Biochemist: How does a small helical binder grip a surface that mixes lysines, arginines and carboxylates with valines and a tryptophan? It has to pair charges while covering nonpolar patches. The target is a contact-dependent growth inhibition immunity protein from Maribacter: MKKSIGTYQLGEIIIIHPKKGTESVAVLAEPIYQLNIKESPSKIGSIIRRCIEAYIDGDERYDKEKWKKVNDPLVKLTGLKNSNEFFKNVLNPQVVLINGVIHFCPRENHGIKKGFKKTDYPNIELDYSNATDEDLGNALLKALELSSIK

The starting minibinder, 82 residues long, is: SAAEKELPERLIDLLLILEQAAKSRRDRRRARRYRRDVKKGKISAKRLLDDRDFARLAKRVSKDDEPLQDRIQSVMMFAASI

Structural biologist: All structures and binding changes here are computed predictions, with no measurement to confirm them. Each variant is compared with the template, the best design so far.

Biochemist: Binder D50, in helix 3, makes a backbone hydrogen bond to target R61. Binder E66, in helix 5, salt-bridges target K2 and K19, hydrogen-bonds S4 and packs against Q94 and V96. Do D50Q and E66K together leave binding intact?

Structural biologist: No, predicted binding is severely impaired, and no reliable pose emerges. A lysine facing two target lysines probably repels them, though D50Q may contribute.

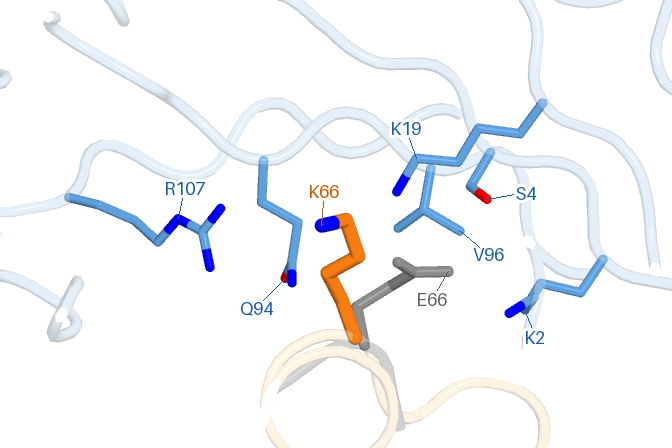
E66K laid onto the template's pose near target K2, S4 and K19, with the old side chain gray, the new orange and target residues blue. The close-ups each come from a single predicted structure, whose polar contacts are dashed; the text goes by what most predictions agree on, which may be fewer bonds.

Biochemist: D50A changes that same aspartate, and M76R replaces a helix 5 methionine resting on target W67. A colleague expects poorer binding. Is that so?

Structural biologist: Yes, far poorer by prediction, with no dependable placement. Burying a charge against the tryptophan could be costly, but neither substitution is isolated.

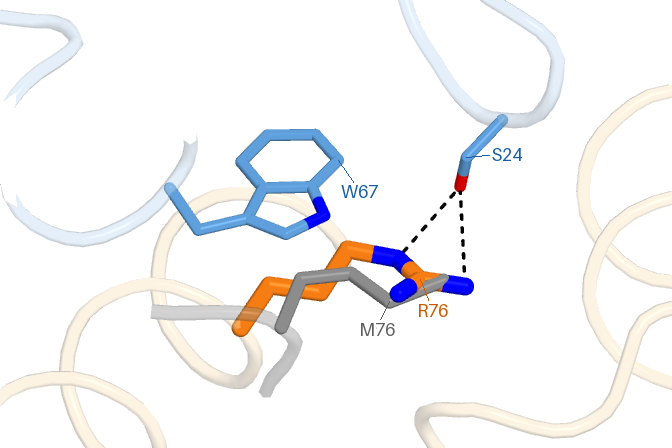
M76R with target S24 and W67.

Biochemist: Binder M77, also in helix 5, packs against target V70. Can M77V be regarded as beneficial?

Structural biologist: Yes, it is predicted to help, and it becomes the template. The valine only grazes target W67 and V70, so contacts don't explain the gain. Perhaps a compact side chain fits more easily.

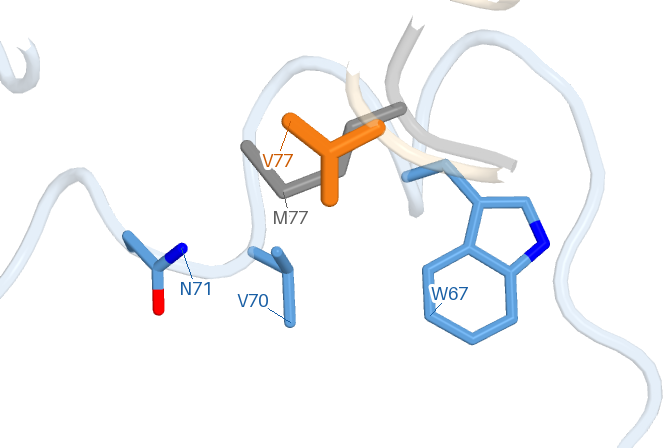
M77V with target W67, V70 and N71.

Biochemist: Binder R56, in helix 4, brushes target E23, while A80, in helix 5, nestles against target K64, W67 and K68. What happens to affinity with R56K and A80Q?

Structural biologist: Predicted affinity falls sharply, and the pose shifts. K56 has no lasting contact and Q80 hardly reaches the target. Binder D70 gains a salt bridge to target K19, but binder R52 loses target E23 and binder K63 loses target K2. Glutamine may be too large for the alanine's niche.

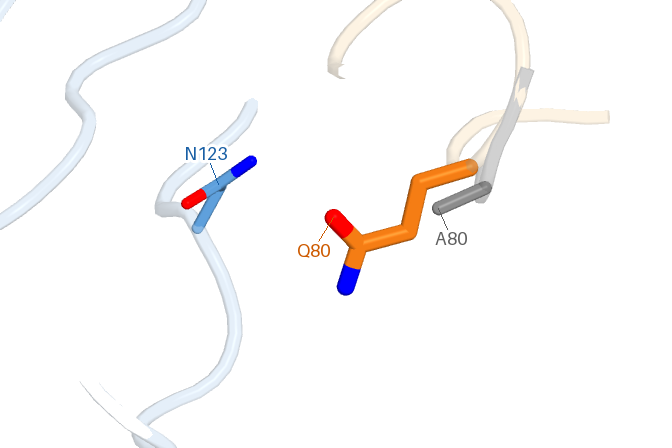
A80Q near target N123, with the old binder laid onto the new pose.

Biochemist: Binder A55, in helix 4, lies against target E23. Gain, loss or no change from A55H?

Structural biologist: A predicted loss. Histidine keeps that contact and adds packing and a hydrogen bond to target S24, yet binder R52 stops packing on E23. The ring may crowd its neighbor out.

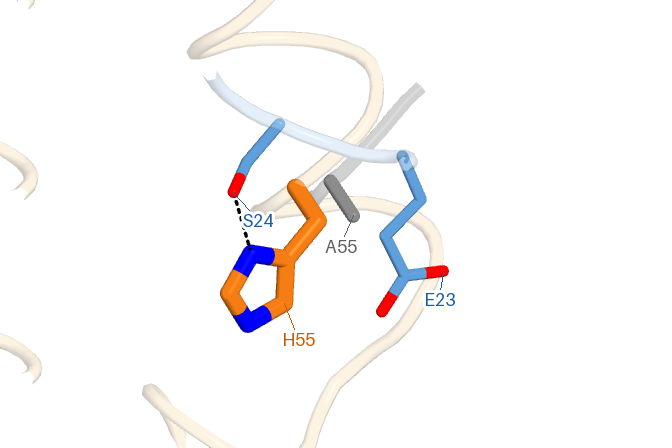
A55H with target E23 and S24.

Biochemist: In this template, binder D50 also salt-bridges target R61, and E66 still pairs with target K2 and K19. Does binding survive D50T with E66R?

Structural biologist: No, it is predicted to suffer badly, and the pose is uncertain. Two acids that faced basic residues are gone, and the arginine probably adds repulsion.

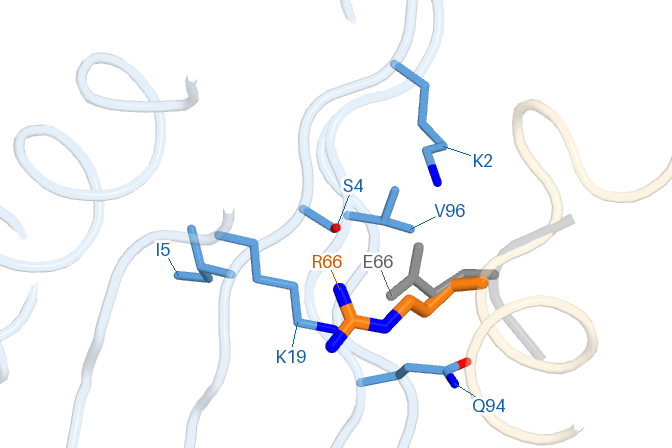
E66R laid onto the template's pose near target K2, S4 and K19.

Biochemist: Binder K59, in helix 4, hydrogen-bonds the backbone of target T22 and G58, packs against E23 and S24, and salt-bridges target D59. Binder Q69, in helix 5, covers target V25 and hydrogen-bonds the A26 backbone. Would K59V with Q69Y bind more poorly, as my colleague suspects?

Structural biologist: Much more poorly, the prediction says, without a credible pose. Valine cannot donate lysine's side-chain hydrogen bonds, and tyrosine may not fit where glutamine does.

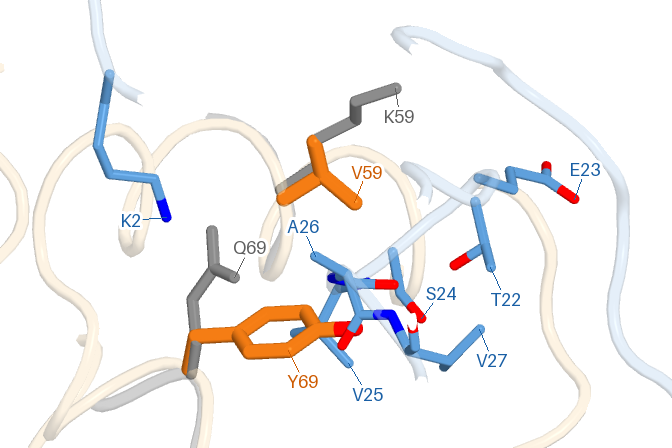
K59V and Q69Y laid onto the template's pose near target T22, E23, S24, V25 and A26.

Biochemist: Binder D70, in helix 5, salt-bridges target R107 and hydrogen-bonds Q94. Is D70G beneficial?

Structural biologist: No, it is predicted to be highly detrimental. Glycine holds no steady contact. The carboxylate is probably an anchor, although glycine could also loosen the helix.

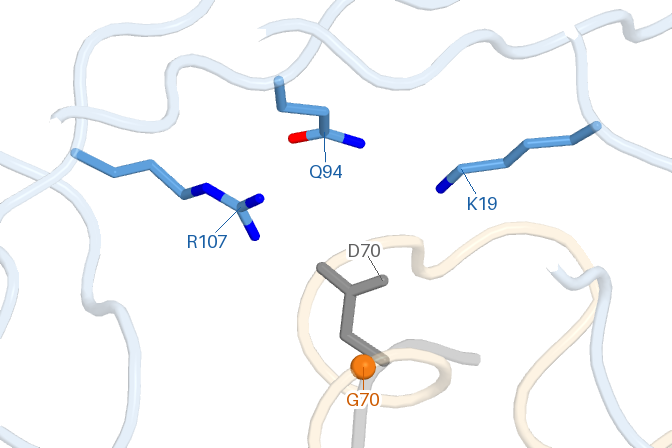
D70G with target K19, Q94 and R107.

Biochemist: Binder R52, in helix 4, salt-bridges target E23 and packs against both E23 and the like-charged R61. A80 sits against target K64, W67 and K68. How does affinity respond to R52Q with A80L?

Structural biologist: Computed affinity drops steeply, and no pose is convincing. The lost charge pair, extra bulk at 80, or both could be responsible.

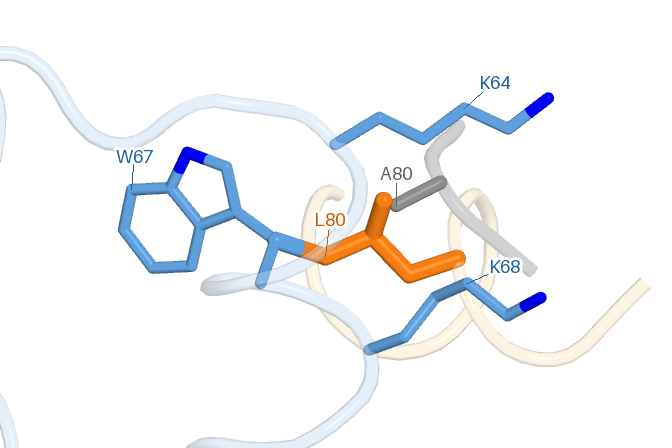
A80L with target K64, W67 and K68.

Biochemist: A55L enlarges the alanine beside target E23, and K59E reverses the charge that pairs with target D59. Gain, loss or no change?

Structural biologist: A loss, as modelled. Both new residues pack against target E23 and S24, but the lysine's hydrogen bonds and salt bridge vanish, and binder R52 again stops packing on E23. Crowding and an acid among acids are both plausible causes.

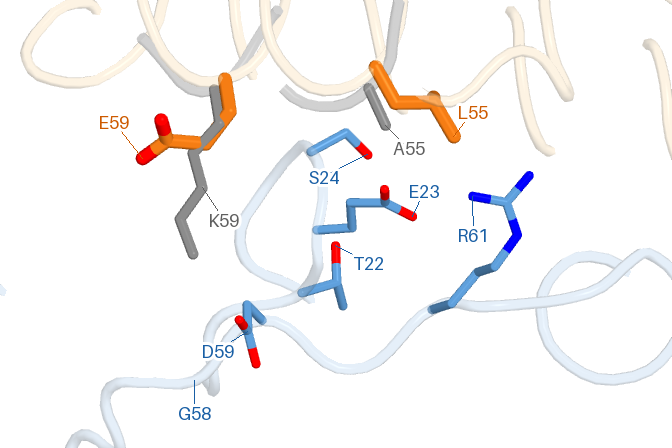
K59E and A55L with target E23, S24, D59 and R61.

Biochemist: Binder Q69 contacts target V25 and the A26 backbone. Does Q69A leave binding intact?

Structural biologist: No, predicted binding weakens. Alanine still touches V25 but cannot make the hydrogen bond, which seems to matter more than the salt bridge binder D70 gains with target K19.

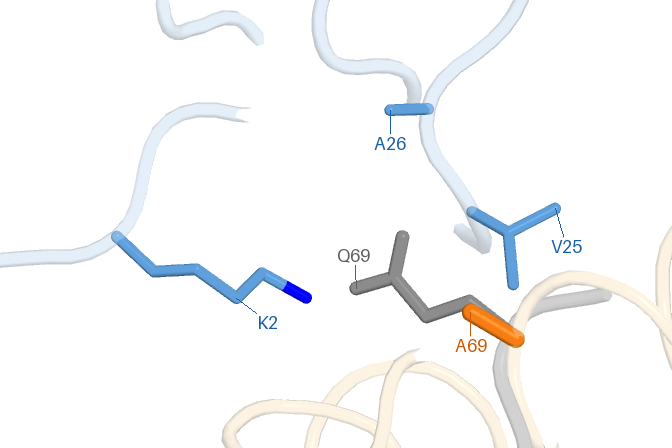
Q69A with target K2, V25 and A26.

Biochemist: K59Y replaces the lysine bonded to target T22, G58 and D59, and E66G removes the acid paired with target K2 and K19. My colleague expects weaker binding. Do the predictions agree?

Structural biologist: No, predicted binding is comparable, and the template stays. Y59 packs against target S24, G66 only skims target Q94 and R107, and binder Q69 loses its hydrogen bond. Binder D64 now salt-bridges target K2, which may compensate. Apparently neither original residue is indispensable.

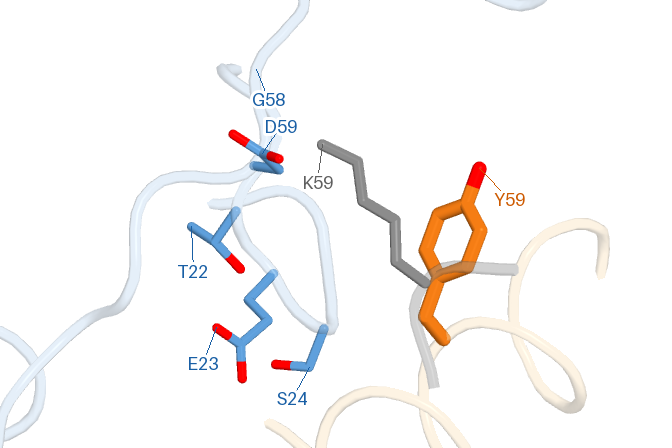
K59Y with target T22, E23, S24, G58 and D59.

Biochemist: R52D changes the arginine paired with target E23, and V77W enlarges the valine grazing target W67 and V70. Do they help engagement?

Structural biologist: No, they are predicted to do great harm, leaving no trustworthy pose. Aspartate may repel E23, and tryptophan may be too bulky.

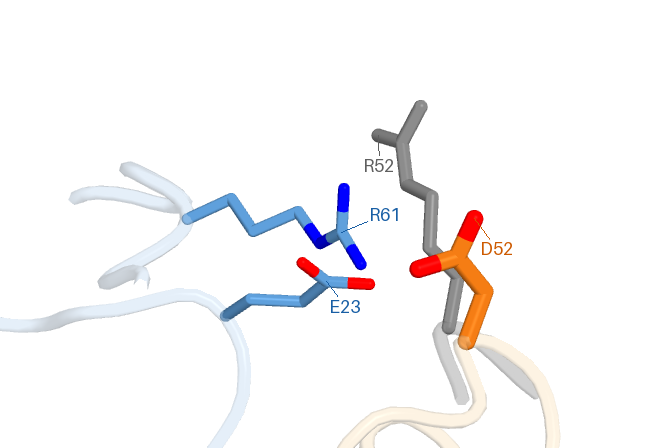
R52D with target E23 and R61.

Biochemist: Binder K63, in helix 4, makes a backbone hydrogen bond to target K2, while S81, in helix 5, has no steady contact. What do K63F and S81N do to affinity?

Structural biologist: Predicted affinity rises, and both enter the template. F63 keeps the backbone bond, and N81 lightly touches target K68. Removing a positive charge near K2 might help, but the contacts hardly change, and credit cannot be divided.

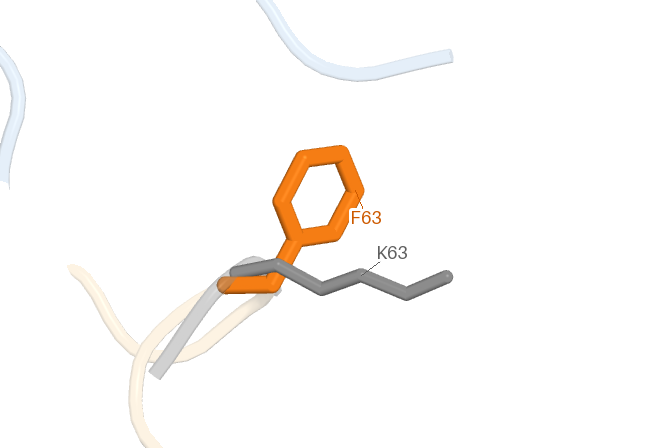
K63F, with no target residue close enough to be drawn.

Biochemist: Binder D50 holds target R61 by a backbone hydrogen bond and a salt bridge. Gain, loss or no change from D50E?

Structural biologist: No real change is predicted, so D50 stays. The backbone bond persists, while the salt bridge goes, as does one between binder R56 and target E23. Those bridges appear to contribute little.

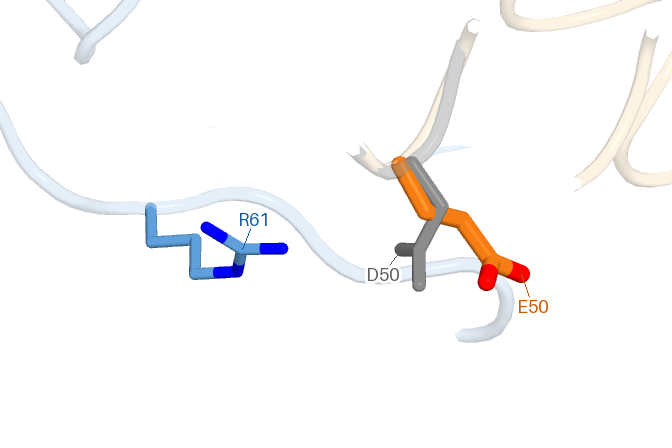
D50E with target R61.

Biochemist: Binder K59 still bonds to the backbone of target T22 and G58, and D70 pairs with target R107. Is binding preserved under K59S with D70A?

Structural biologist: No, it is computed to be far weaker. S59 packs against target S24 and bonds to its backbone, and binder R71 reaches the target K114 backbone, but A70 holds nothing. Given D70G, the missing carboxylate is a likely contributor.

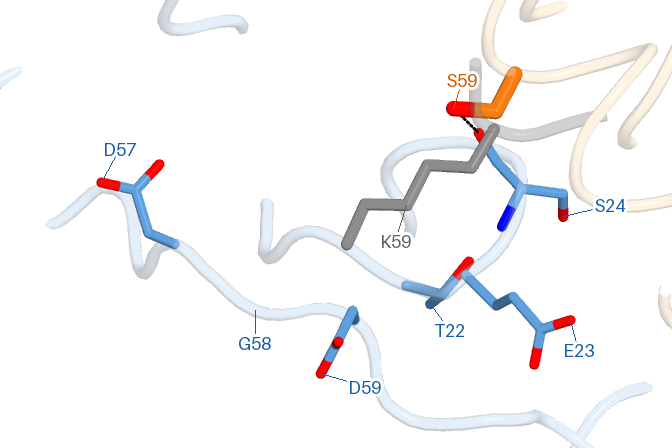
K59S with target T22, E23, S24 and G58.

Biochemist: Binder E66 pairs with target K2 and K19, and M76 rests on target W67. Is my colleague right that E66L with M76V binds more poorly?

Structural biologist: Yes, much more poorly in the prediction. L66 packs against target Q94 and V96 and makes a backbone bond to Q94, V76 keeps W67, and binder E6 meets target K113. However, the salt bridges disappear, binder Q69 loses its hydrogen bond and binder Q73 leaves W67. Since the E66G variant holds up, lost charge alone is an unlikely explanation.

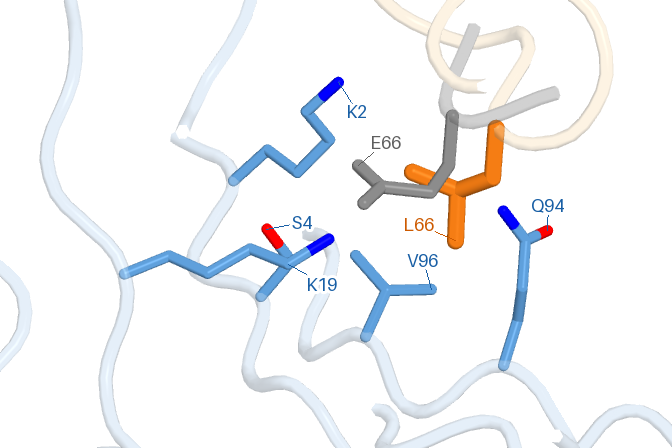
E66L with target K2, K19, Q94 and V96.

Biochemist: Binder A55 touches target E23, and M76 touches target W67. Can A55K with M76Y be considered beneficial?

Structural biologist: No, the pair is predicted to be detrimental. K55 salt-bridges E23 but approaches target R61, and Y76 packs against target S24 and W67. Binder D50 loses its backbone bond, and R52 its packing on E23. That last loss accompanies every enlargement at 55, suggesting crowding.

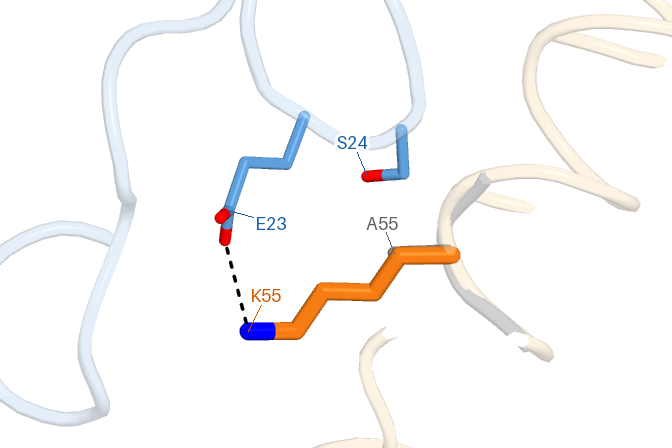
A55K with target E23 and S24.

Biochemist: In binder helix 5, P67 just brushes target Q94, and A79 has no lasting contact. What happens to affinity with P67S and A79G?

Structural biologist: Predicted affinity rises, and both are kept. S67 hydrogen-bonds Q94, G79 remains out of contact, and binder K46 no longer sits near the like-charged target K64. The new bond is a plausible cause, though it isn't isolated.

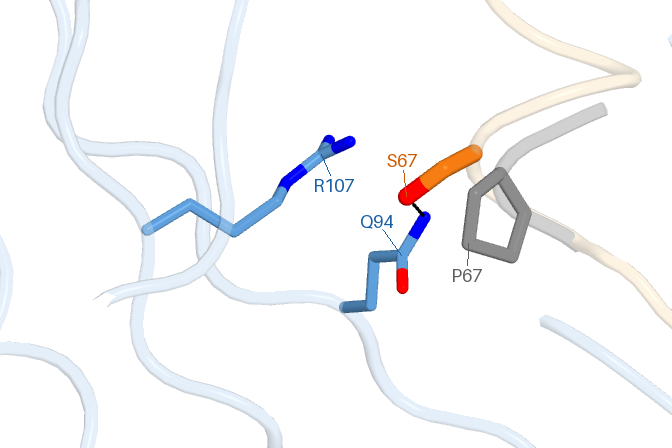
P67S with target Q94 and R107.

Biochemist: Which design is best overall?

Structural biologist: The one carrying M77V, K63F, S81N, P67S and A79G. It is predicted to bind far better than the start, with a confidently modelled interface: SAAEKELPERLIDLLLILEQAAKSRRDRRRARRYRRDVKKGKISAKRLLDDRDFARLAKRVSFDDESLQDRIQSVMVFGANI

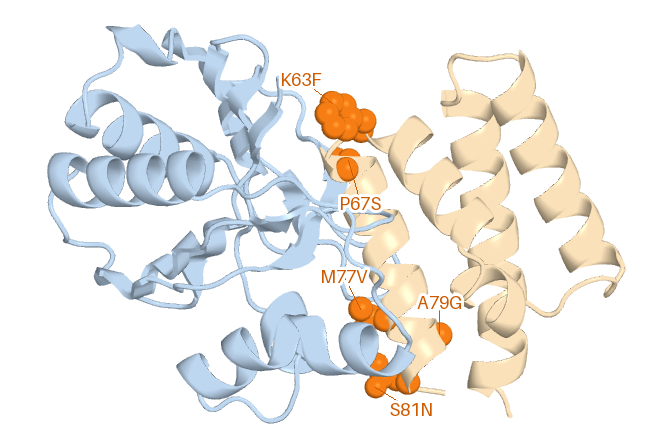
The final complex, with the target pale blue, the binder pale orange and side chains that differ from the start as orange spheres.

Biochemist: So what does this target want from a binder?

Structural biologist: The predictions favor an acid at binder 70 for target R107, glutamine at 69 for the target A26 backbone, and alanine at 55, leaving binder R52 room against target E23. Around target W67 they favor valine at binder 77 and, on paired evidence only, methionine at 76 and alanine at 80. Phenylalanine at 63 and serine at 67 come with predicted gains, each alongside another substitution.

Binder 50 accepts either acid. Binder K59 and E66 make many polar contacts, yet can be replaced together by tyrosine and glycine. The predictions argue against stripping the carboxylate from 70 or enlarging 55 and, less directly, against positive charge at 66, an acid at 52 or bulk at 77 and 80. An added contact may be of little use if it displaces a neighbor's.